A methionine on a helix of a bacterial EthD domain-containing protein lay at the heart of the site studied here, with leucine and phenylalanine nearby and hydrophobic strands alongside. The starting design was a nanobody that met this surface largely through aromatic side chains. All structures and binding outcomes described here came from prediction, and none was measured.

Target sequence: MINVSILYPYSATARFDFDYYLQQHMPLASKLLAPALLDMRVEKGISGSQPGSSPNFTALCQLQFESVESFLAAFMPIAGQLQGDIANFTDITPQIQFSEILLG

Starting nanobody: QVQLVESGGGLVQPGGSLRLSCVASGFPISSYDMNWFRQAPGKEREFVAGVYGAERYTYYADSVKGRFTVSRDDAKNTVYLQMNSLKPEDTGVYYCKRFEFFSTEDLWGQGTQVTVSS

Predicted structure:
Amino acid sequence: MINVSILYPYSATARFDFDYYLQQHMPLASKLLAPALLDMRVEKGISGSQPGSSPNFTALCQLQFESVESFLAAFMPIAGQLQGDIANFTDITPQIQFSEILLG
Amino acid sequence: QVQLVESGGGLVQPGGSLRLSCVASGFPISSYDMNWFRQAPGKEREFVAGVYGAERYTYYADSVKGRFTVSRDDAKNTVYLQMNSLKPEDTGVYYCKRFEFFSTEDLWGQGTQVTVSS
Repeated sequence: MINVSILYPYSATARFDFDYYLQQHMPLASKLLAPALLDMRVEKGISGSQPGSSPNFTALCQLQFESVESFLAAFMPIAGQLQGDIANFTDITPQIQFSEILLG
Repeated sequence: QVQLVESGGGLVQPGGSLRLSCVASGFPISSYDMNWFRQAPGKEREFVAGVYGAERYTYYADSVKGRFTVSRDDAKNTVYLQMNSLKPEDTGVYYCKRFEFFSTEDLWGQGTQVTVSS
């Protein structure tokens, strides 16, 4: 079991349209990545660890797959469709990490 | 200035082999995933092979599995595509592409021609 983390760094001037992301982009992603996609979680940043601080990430997306190979097989054929939709909700370049799920 | 330059294409008989190279400049390929695409005359570009996570993962189109091998040499800032058992259907312009998941960035090479015919 692996997790694909898509982390959108915070910037005071960056655009992130949560309504479009949740109502248009993520449903598209779920449809195009099925049936390989096992779970999807989206988080909106509240703050860093200090009171009143800006969050480190404006948004976080977590996608669960059986393996990196399963993710590549699902994503690469449809990569252009998802990548072509990004400008509709953000100008942030995300940070991407593949992780093995050890607990949960 | 960032760019990708492919080389190593040519004319080869069916069953032959070619090794394509893609040299990057202006950025270290060690920081990126890298893909190969191809385009036959009158057709759209199609995915061929990719190397991800510092060579830990590779992915191949079904049409080339077992015949092609993608690799990278970060010291030479170069990505390779070893093409064995070539078929006429493999004819096309081969492009190297810098790849980022969930990103709008698009950096392509200029392409190198591969022609497989008797």

Residues were numbered sequentially along each chain, without an antibody numbering scheme. Each candidate was made by mutating the best design so far and was compared with it.

## Candidate 1: Y52S

Y52S in CDR2 gave a far better predicted binder and was carried forward. The tyrosine had rested against target Leu72 and Met76, whereas serine made no lasting contact. Binder Asp33, Phe47 and Phe99 now reached target Met76, Pro77 and Ala79, respectively, although binder Phe101 and Phe102 gave up some helix contacts. The bulky ring may have prevented a better seating.

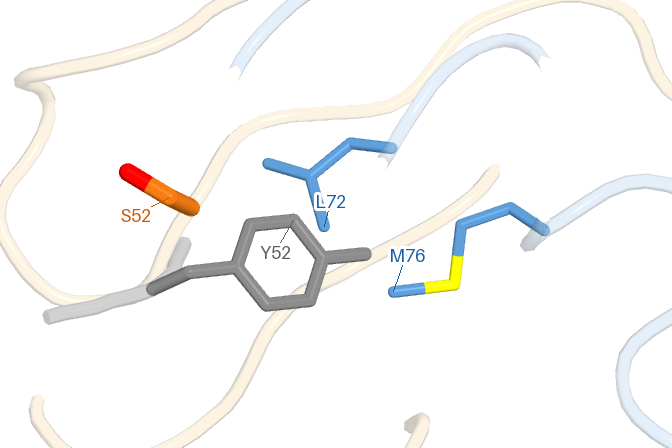
Y52S, with the old side chain in gray, the new one in orange, and target Leu72 and Met76 in blue. Only one of the repeated predictions is pictured each time, with dashes for its possible hydrogen bonds; the description keeps to bonds found in a majority of the models.

## Candidate 2: E100V and T104E

Together, the CDR3 mutations E100V and T104E were expected to help, and both were kept. Binder Glu100 had formed a backbone hydrogen bond to target Gln83, which valine only grazed. Position 104 had no stable contact before or after. These contacts did not explain the gain, and neither mutation could be credited alone.

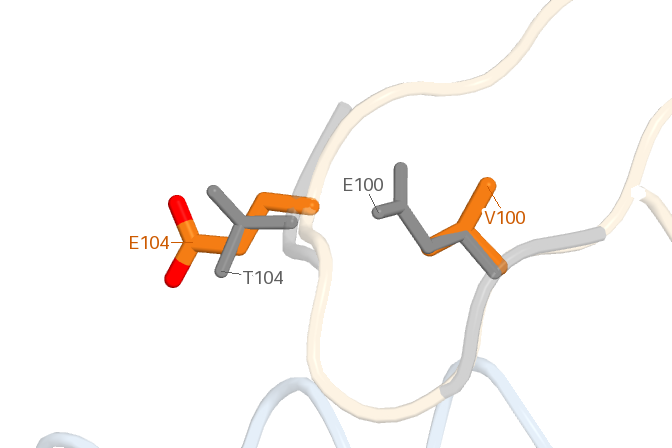
E100V and T104E, with no target residue close enough to be drawn.

## Candidate 3: F101I

With F101I in CDR3, the nanobody was predicted to bind far more weakly. The phenylalanine had bridged target Phe71 and Phe75 on the helix and Ile96 on a strand, while isoleucine retained only Phe75. Hydrophobicity alone was apparently insufficient without the ring's reach and flat face.

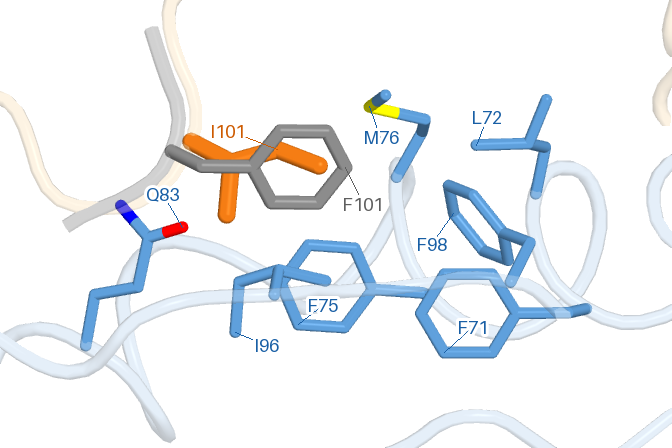
F101I among target residues including Phe71, Phe75, Ile96 and Phe98.

## Candidate 4: Y57I

Y57I in CDR2 left predicted binding about the same and was not retained. Isoleucine lay against target Val68 and Glu69 as tyrosine had, suggesting that this spot did not require an aromatic ring.

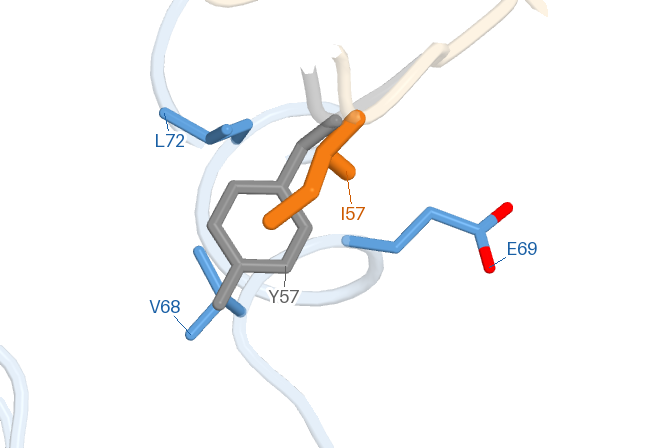
Y57I beside target Val68, Glu69 and Leu72.

## Candidate 5: F102A

The CDR3 mutation F102A produced a poorer predicted binder. The phenylalanine had nestled among target Ile6, Ile86, Pro94, Gln95 and Ile96, with a backbone hydrogen bond to Gln83. Alanine merely brushed target Thr93 and Pro94. Binder Phe101 gained helix contacts, but these apparently could not compensate for vacating a largely hydrophobic patch.

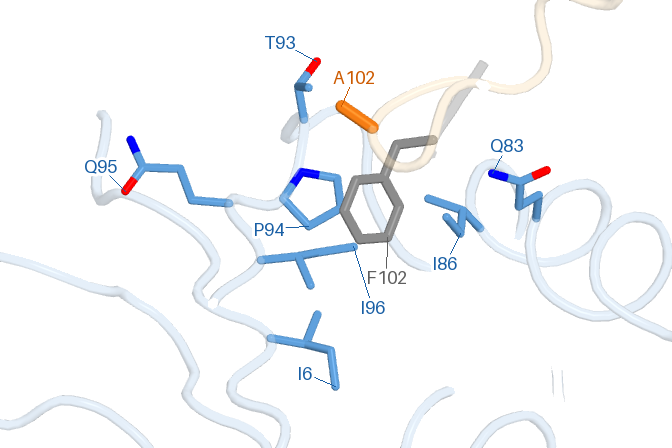
F102A with target residues including Ile6, Gln83, Ile86, Pro94 and Ile96.

## Candidate 6: F99Y and V100N

Combining F99Y and V100N in CDR3 was expected to hurt greatly. Tyrosine preserved the phenylalanine's contacts with target Phe75, Met76, Ala79 and Gln83. Binder Asn100 acquired a backbone hydrogen bond to target Gln83, while binder Phe102 lost its own, along with its hold on target Ile6 and Ile86. The loop may have shifted, though either mutation could have been responsible.

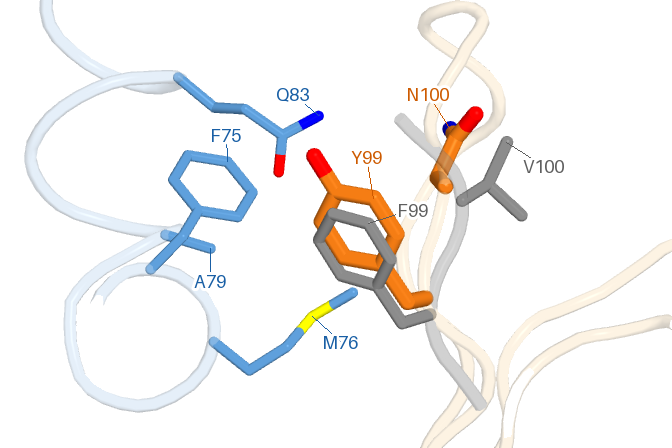
F99Y and V100N near target Phe75, Met76, Ala79 and Gln83.

## Candidate 7: Y59D and F102L

Y59D in CDR2 and F102L in CDR3 made a much poorer predicted binder. Binder Tyr59 had covered target Leu72, Ala73 and Met76, and binder Phe102 had reached the strands. The new complex could not be modelled reliably, so its contacts were unknown. A charge facing nonpolar residues and the loss of either ring were all plausible causes.

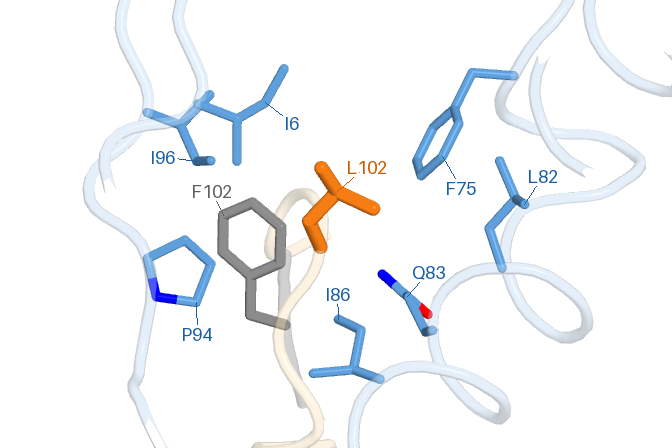
F102L with target residues including Ile6, Ile86, Pro94 and Ile96.

## Candidate 8: S103H

Predicted affinity hardly moved with S103H in CDR3, so serine stayed. Its backbone hydrogen bond to target Gln83 gave way to a glancing contact, while binder Phe101 reached target Phe98. The bond seemed either dispensable or readily offset.

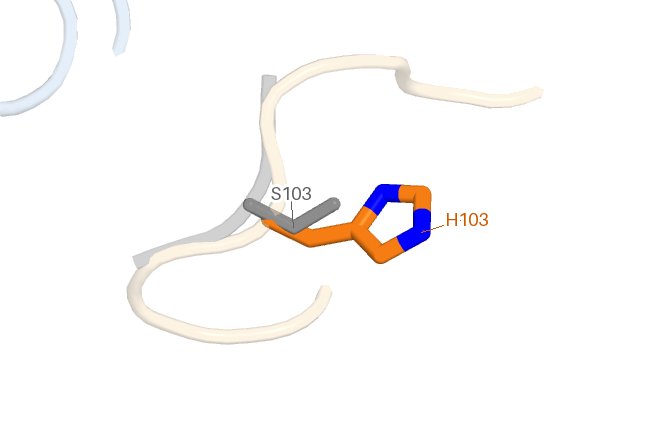
S103H, with no target residue near enough to appear.

## Candidate 9: T58K

T58K in CDR2 was expected neither to help nor to hurt, and was set aside. Like threonine, lysine only skimmed target Glu69, and the opposite charges formed no modelled salt bridge.

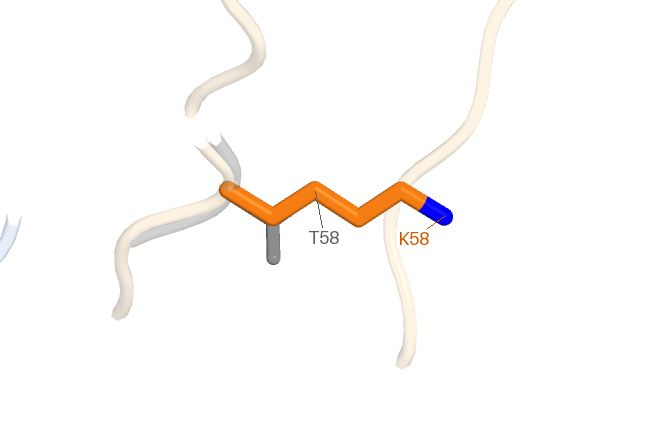
T58K, with no target residue within drawing distance.

## Candidate 10: T58A

T58A yielded a comparable predicted binder and was not adopted. Alanine kept the same marginal contact with target Glu69, suggesting that the threonine side chain contributed little.

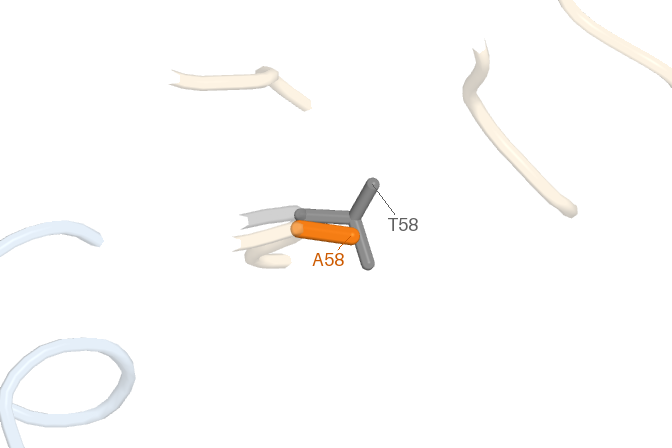
T58A, with the target too distant to be drawn.

## Candidate 11: F99K

The nanobody carrying F99K in CDR3 was predicted to bind much more weakly. The phenylalanine had lain along target Phe75, Met76, Ala79 and Gln83, but no trustworthy arrangement emerged with lysine. A flexible, charged side chain was probably a poor match for this mostly nonpolar face.

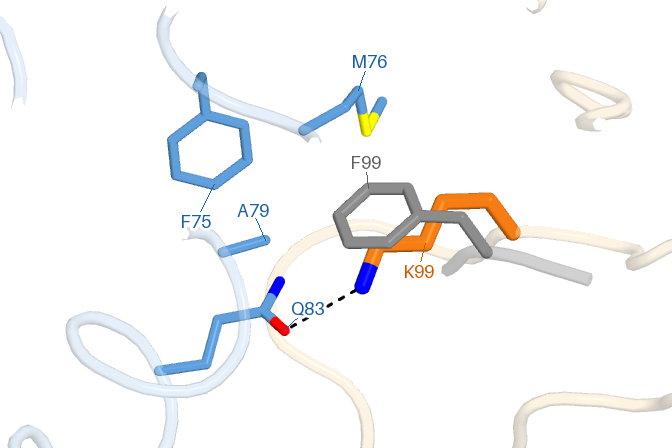
F99K beside target Phe75, Met76, Ala79 and Gln83.

## Candidate 12: V100S

V100S in CDR3 was expected to hurt binding. Serine made a backbone hydrogen bond to target Gln83, which valine had scarcely met. Binder Phe102 lost its bond to that residue and its contacts with target Ile6 and Ile86, as in the candidate containing V100N. Valine may therefore have acted indirectly, its branched side chain favoring a loop shape that seated binder Phe102.

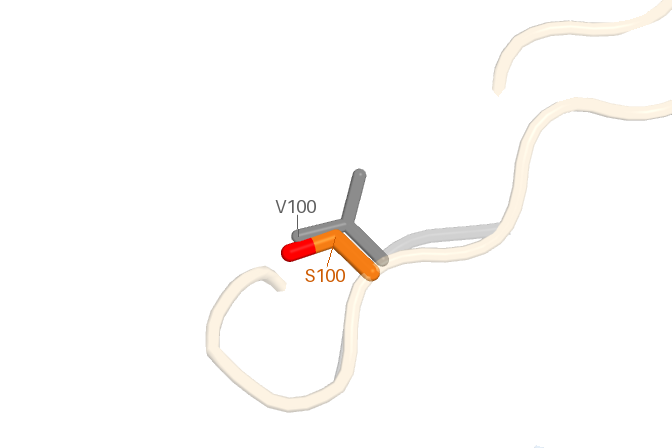
V100S, with no target residue close enough to show.

## Candidate 13: D33Y

With D33Y in CDR1, the nanobody was predicted to bind more tightly and became the best design so far. Aspartate had contacted target Met76, while tyrosine covered Leu72 as well. Binder Phe101 also gained contact with target Phe98, and binder Phe102 with target Gln83. An aromatic ring probably suited the leucine and methionine better than a carboxylate did.

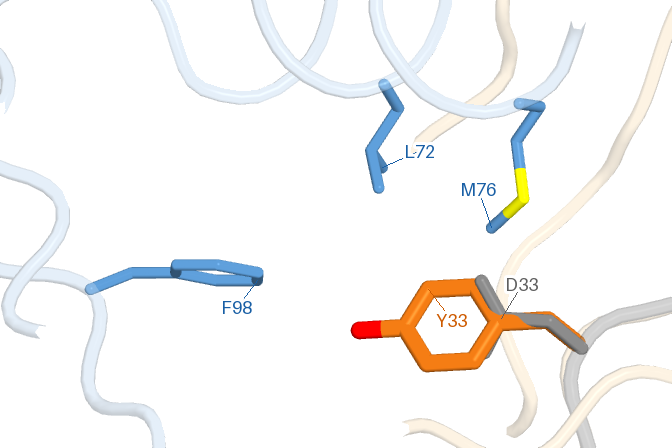
D33Y with target Leu72, Met76 and Phe98.

## Candidate 14: Y57S

Y57S in CDR2 made no appreciable difference to predicted binding and was not kept. Tyrosine had touched target Val68, Glu69 and Leu72, whereas serine met only Glu69 and hydrogen-bonded to it. The polar interaction may have balanced the lost surface, or the position may simply have mattered little.

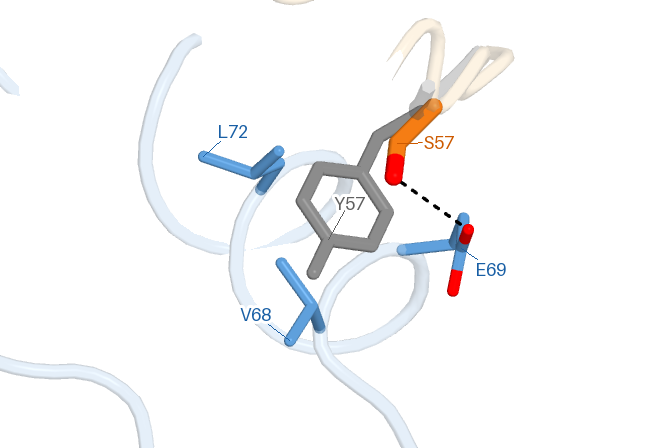
Y57S near target Val68, Glu69 and Leu72.

## Candidate 15: T58V and Y59I

The CDR2 pair T58V and Y59I gave a far poorer predicted binder. Valine lost the faint contact with target Glu69, and isoleucine kept target Leu72 and Ala73 but no longer reached Met76. Binder Asn35 also lost target Met76, and CDR3 contacts rearranged, with binder Phe102 leaving target Gln83 and Ile86. Given the earlier tolerance at binder position 58, Y59I was the likelier cause, although it was not tested alone.

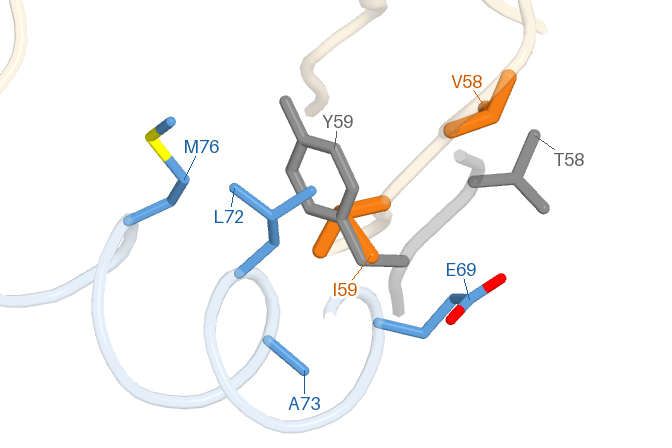
T58V and Y59I with target Glu69, Leu72, Ala73 and Met76.

## Candidate 16: S103Y

S103Y in CDR3 was predicted to be roughly neutral and was not carried forward. Both serine and tyrosine only grazed target Gln83 in this design, so the added ring apparently found no useful surface.

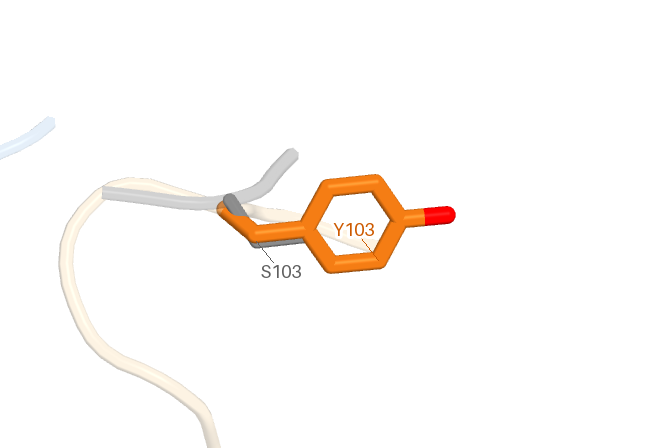
S103Y, with no target residue in drawing range.

## Candidate 17: Y57W

Expected binding stayed about level with Y57W in CDR2, and tyrosine was retained. Tryptophan preserved the contacts with target Val68, Glu69 and Leu72 and extended to Phe98. Covering more surface here brought no evident benefit.

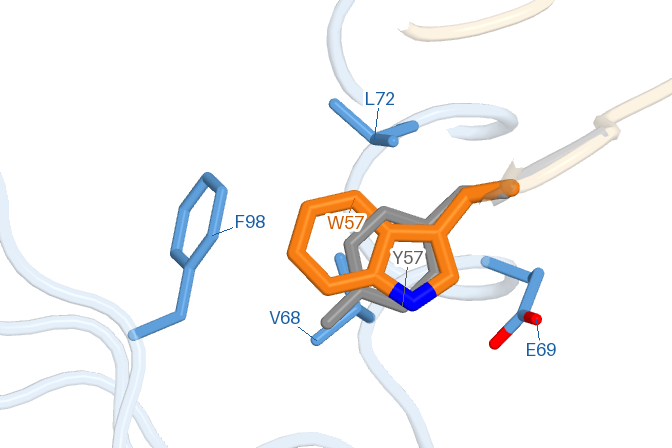
Y57W alongside target Val68, Glu69, Leu72 and Phe98.

## Candidate 18: T58G

T58G in CDR2 left predicted affinity essentially unchanged and was not adopted. The faint contact with target Glu69 persisted, although binder Tyr57 lost touch with target Leu72. A side chain at binder position 58 seemed unnecessary.

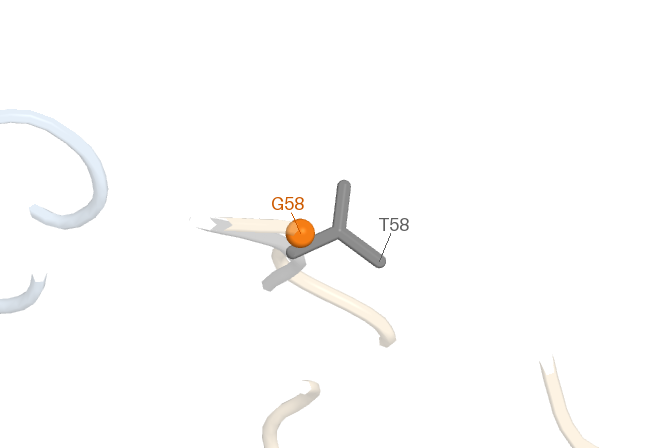
T58G, with no target residue near enough to be included.

## What the predictions favored

The best design overall carried D33Y, Y52S, E100V and T104E. It was a far better predicted binder than the starting nanobody, and its interface was modelled with confidence.

Final nanobody: QVQLVESGGGLVQPGGSLRLSCVASGFPISSYYMNWFRQAPGKEREFVAGVSGAERYTYYADSVKGRFTVSRDDAKNTVYLQMNSLKPEDTGVYYCKRFVFFSEEDLWGQGTQVTVSS

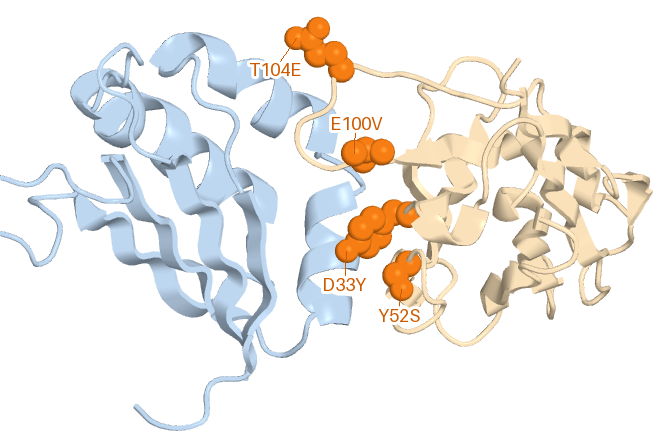
The whole final complex, with the target in pale blue, the binder in pale orange and the side chains that differ from the start as orange spheres.

The predictions favored aromatic cover around target Met76, supplied by binder Tyr33, Tyr59, Phe99 and framework Phe47, with Asn35 alongside, although the last two were never varied. They also favored large hydrophobic rings at binder positions 101 and 102, the first spanning target Phe71, Phe75, Ile96 and Phe98, and the second sitting against target Ile6, Ile86 and Ile96 with a backbone hydrogen bond to Gln83.

Among the binder's supporting positions, a small serine was preferred to tyrosine at 52, and valine to serine at 100, while 57, 58 and 103 accepted varied side chains without gain. The changes to avoid, as modelled, were placing charge against the nonpolar helix face, trading the central rings for smaller aliphatic side chains, and putting a polar residue at binder position 100.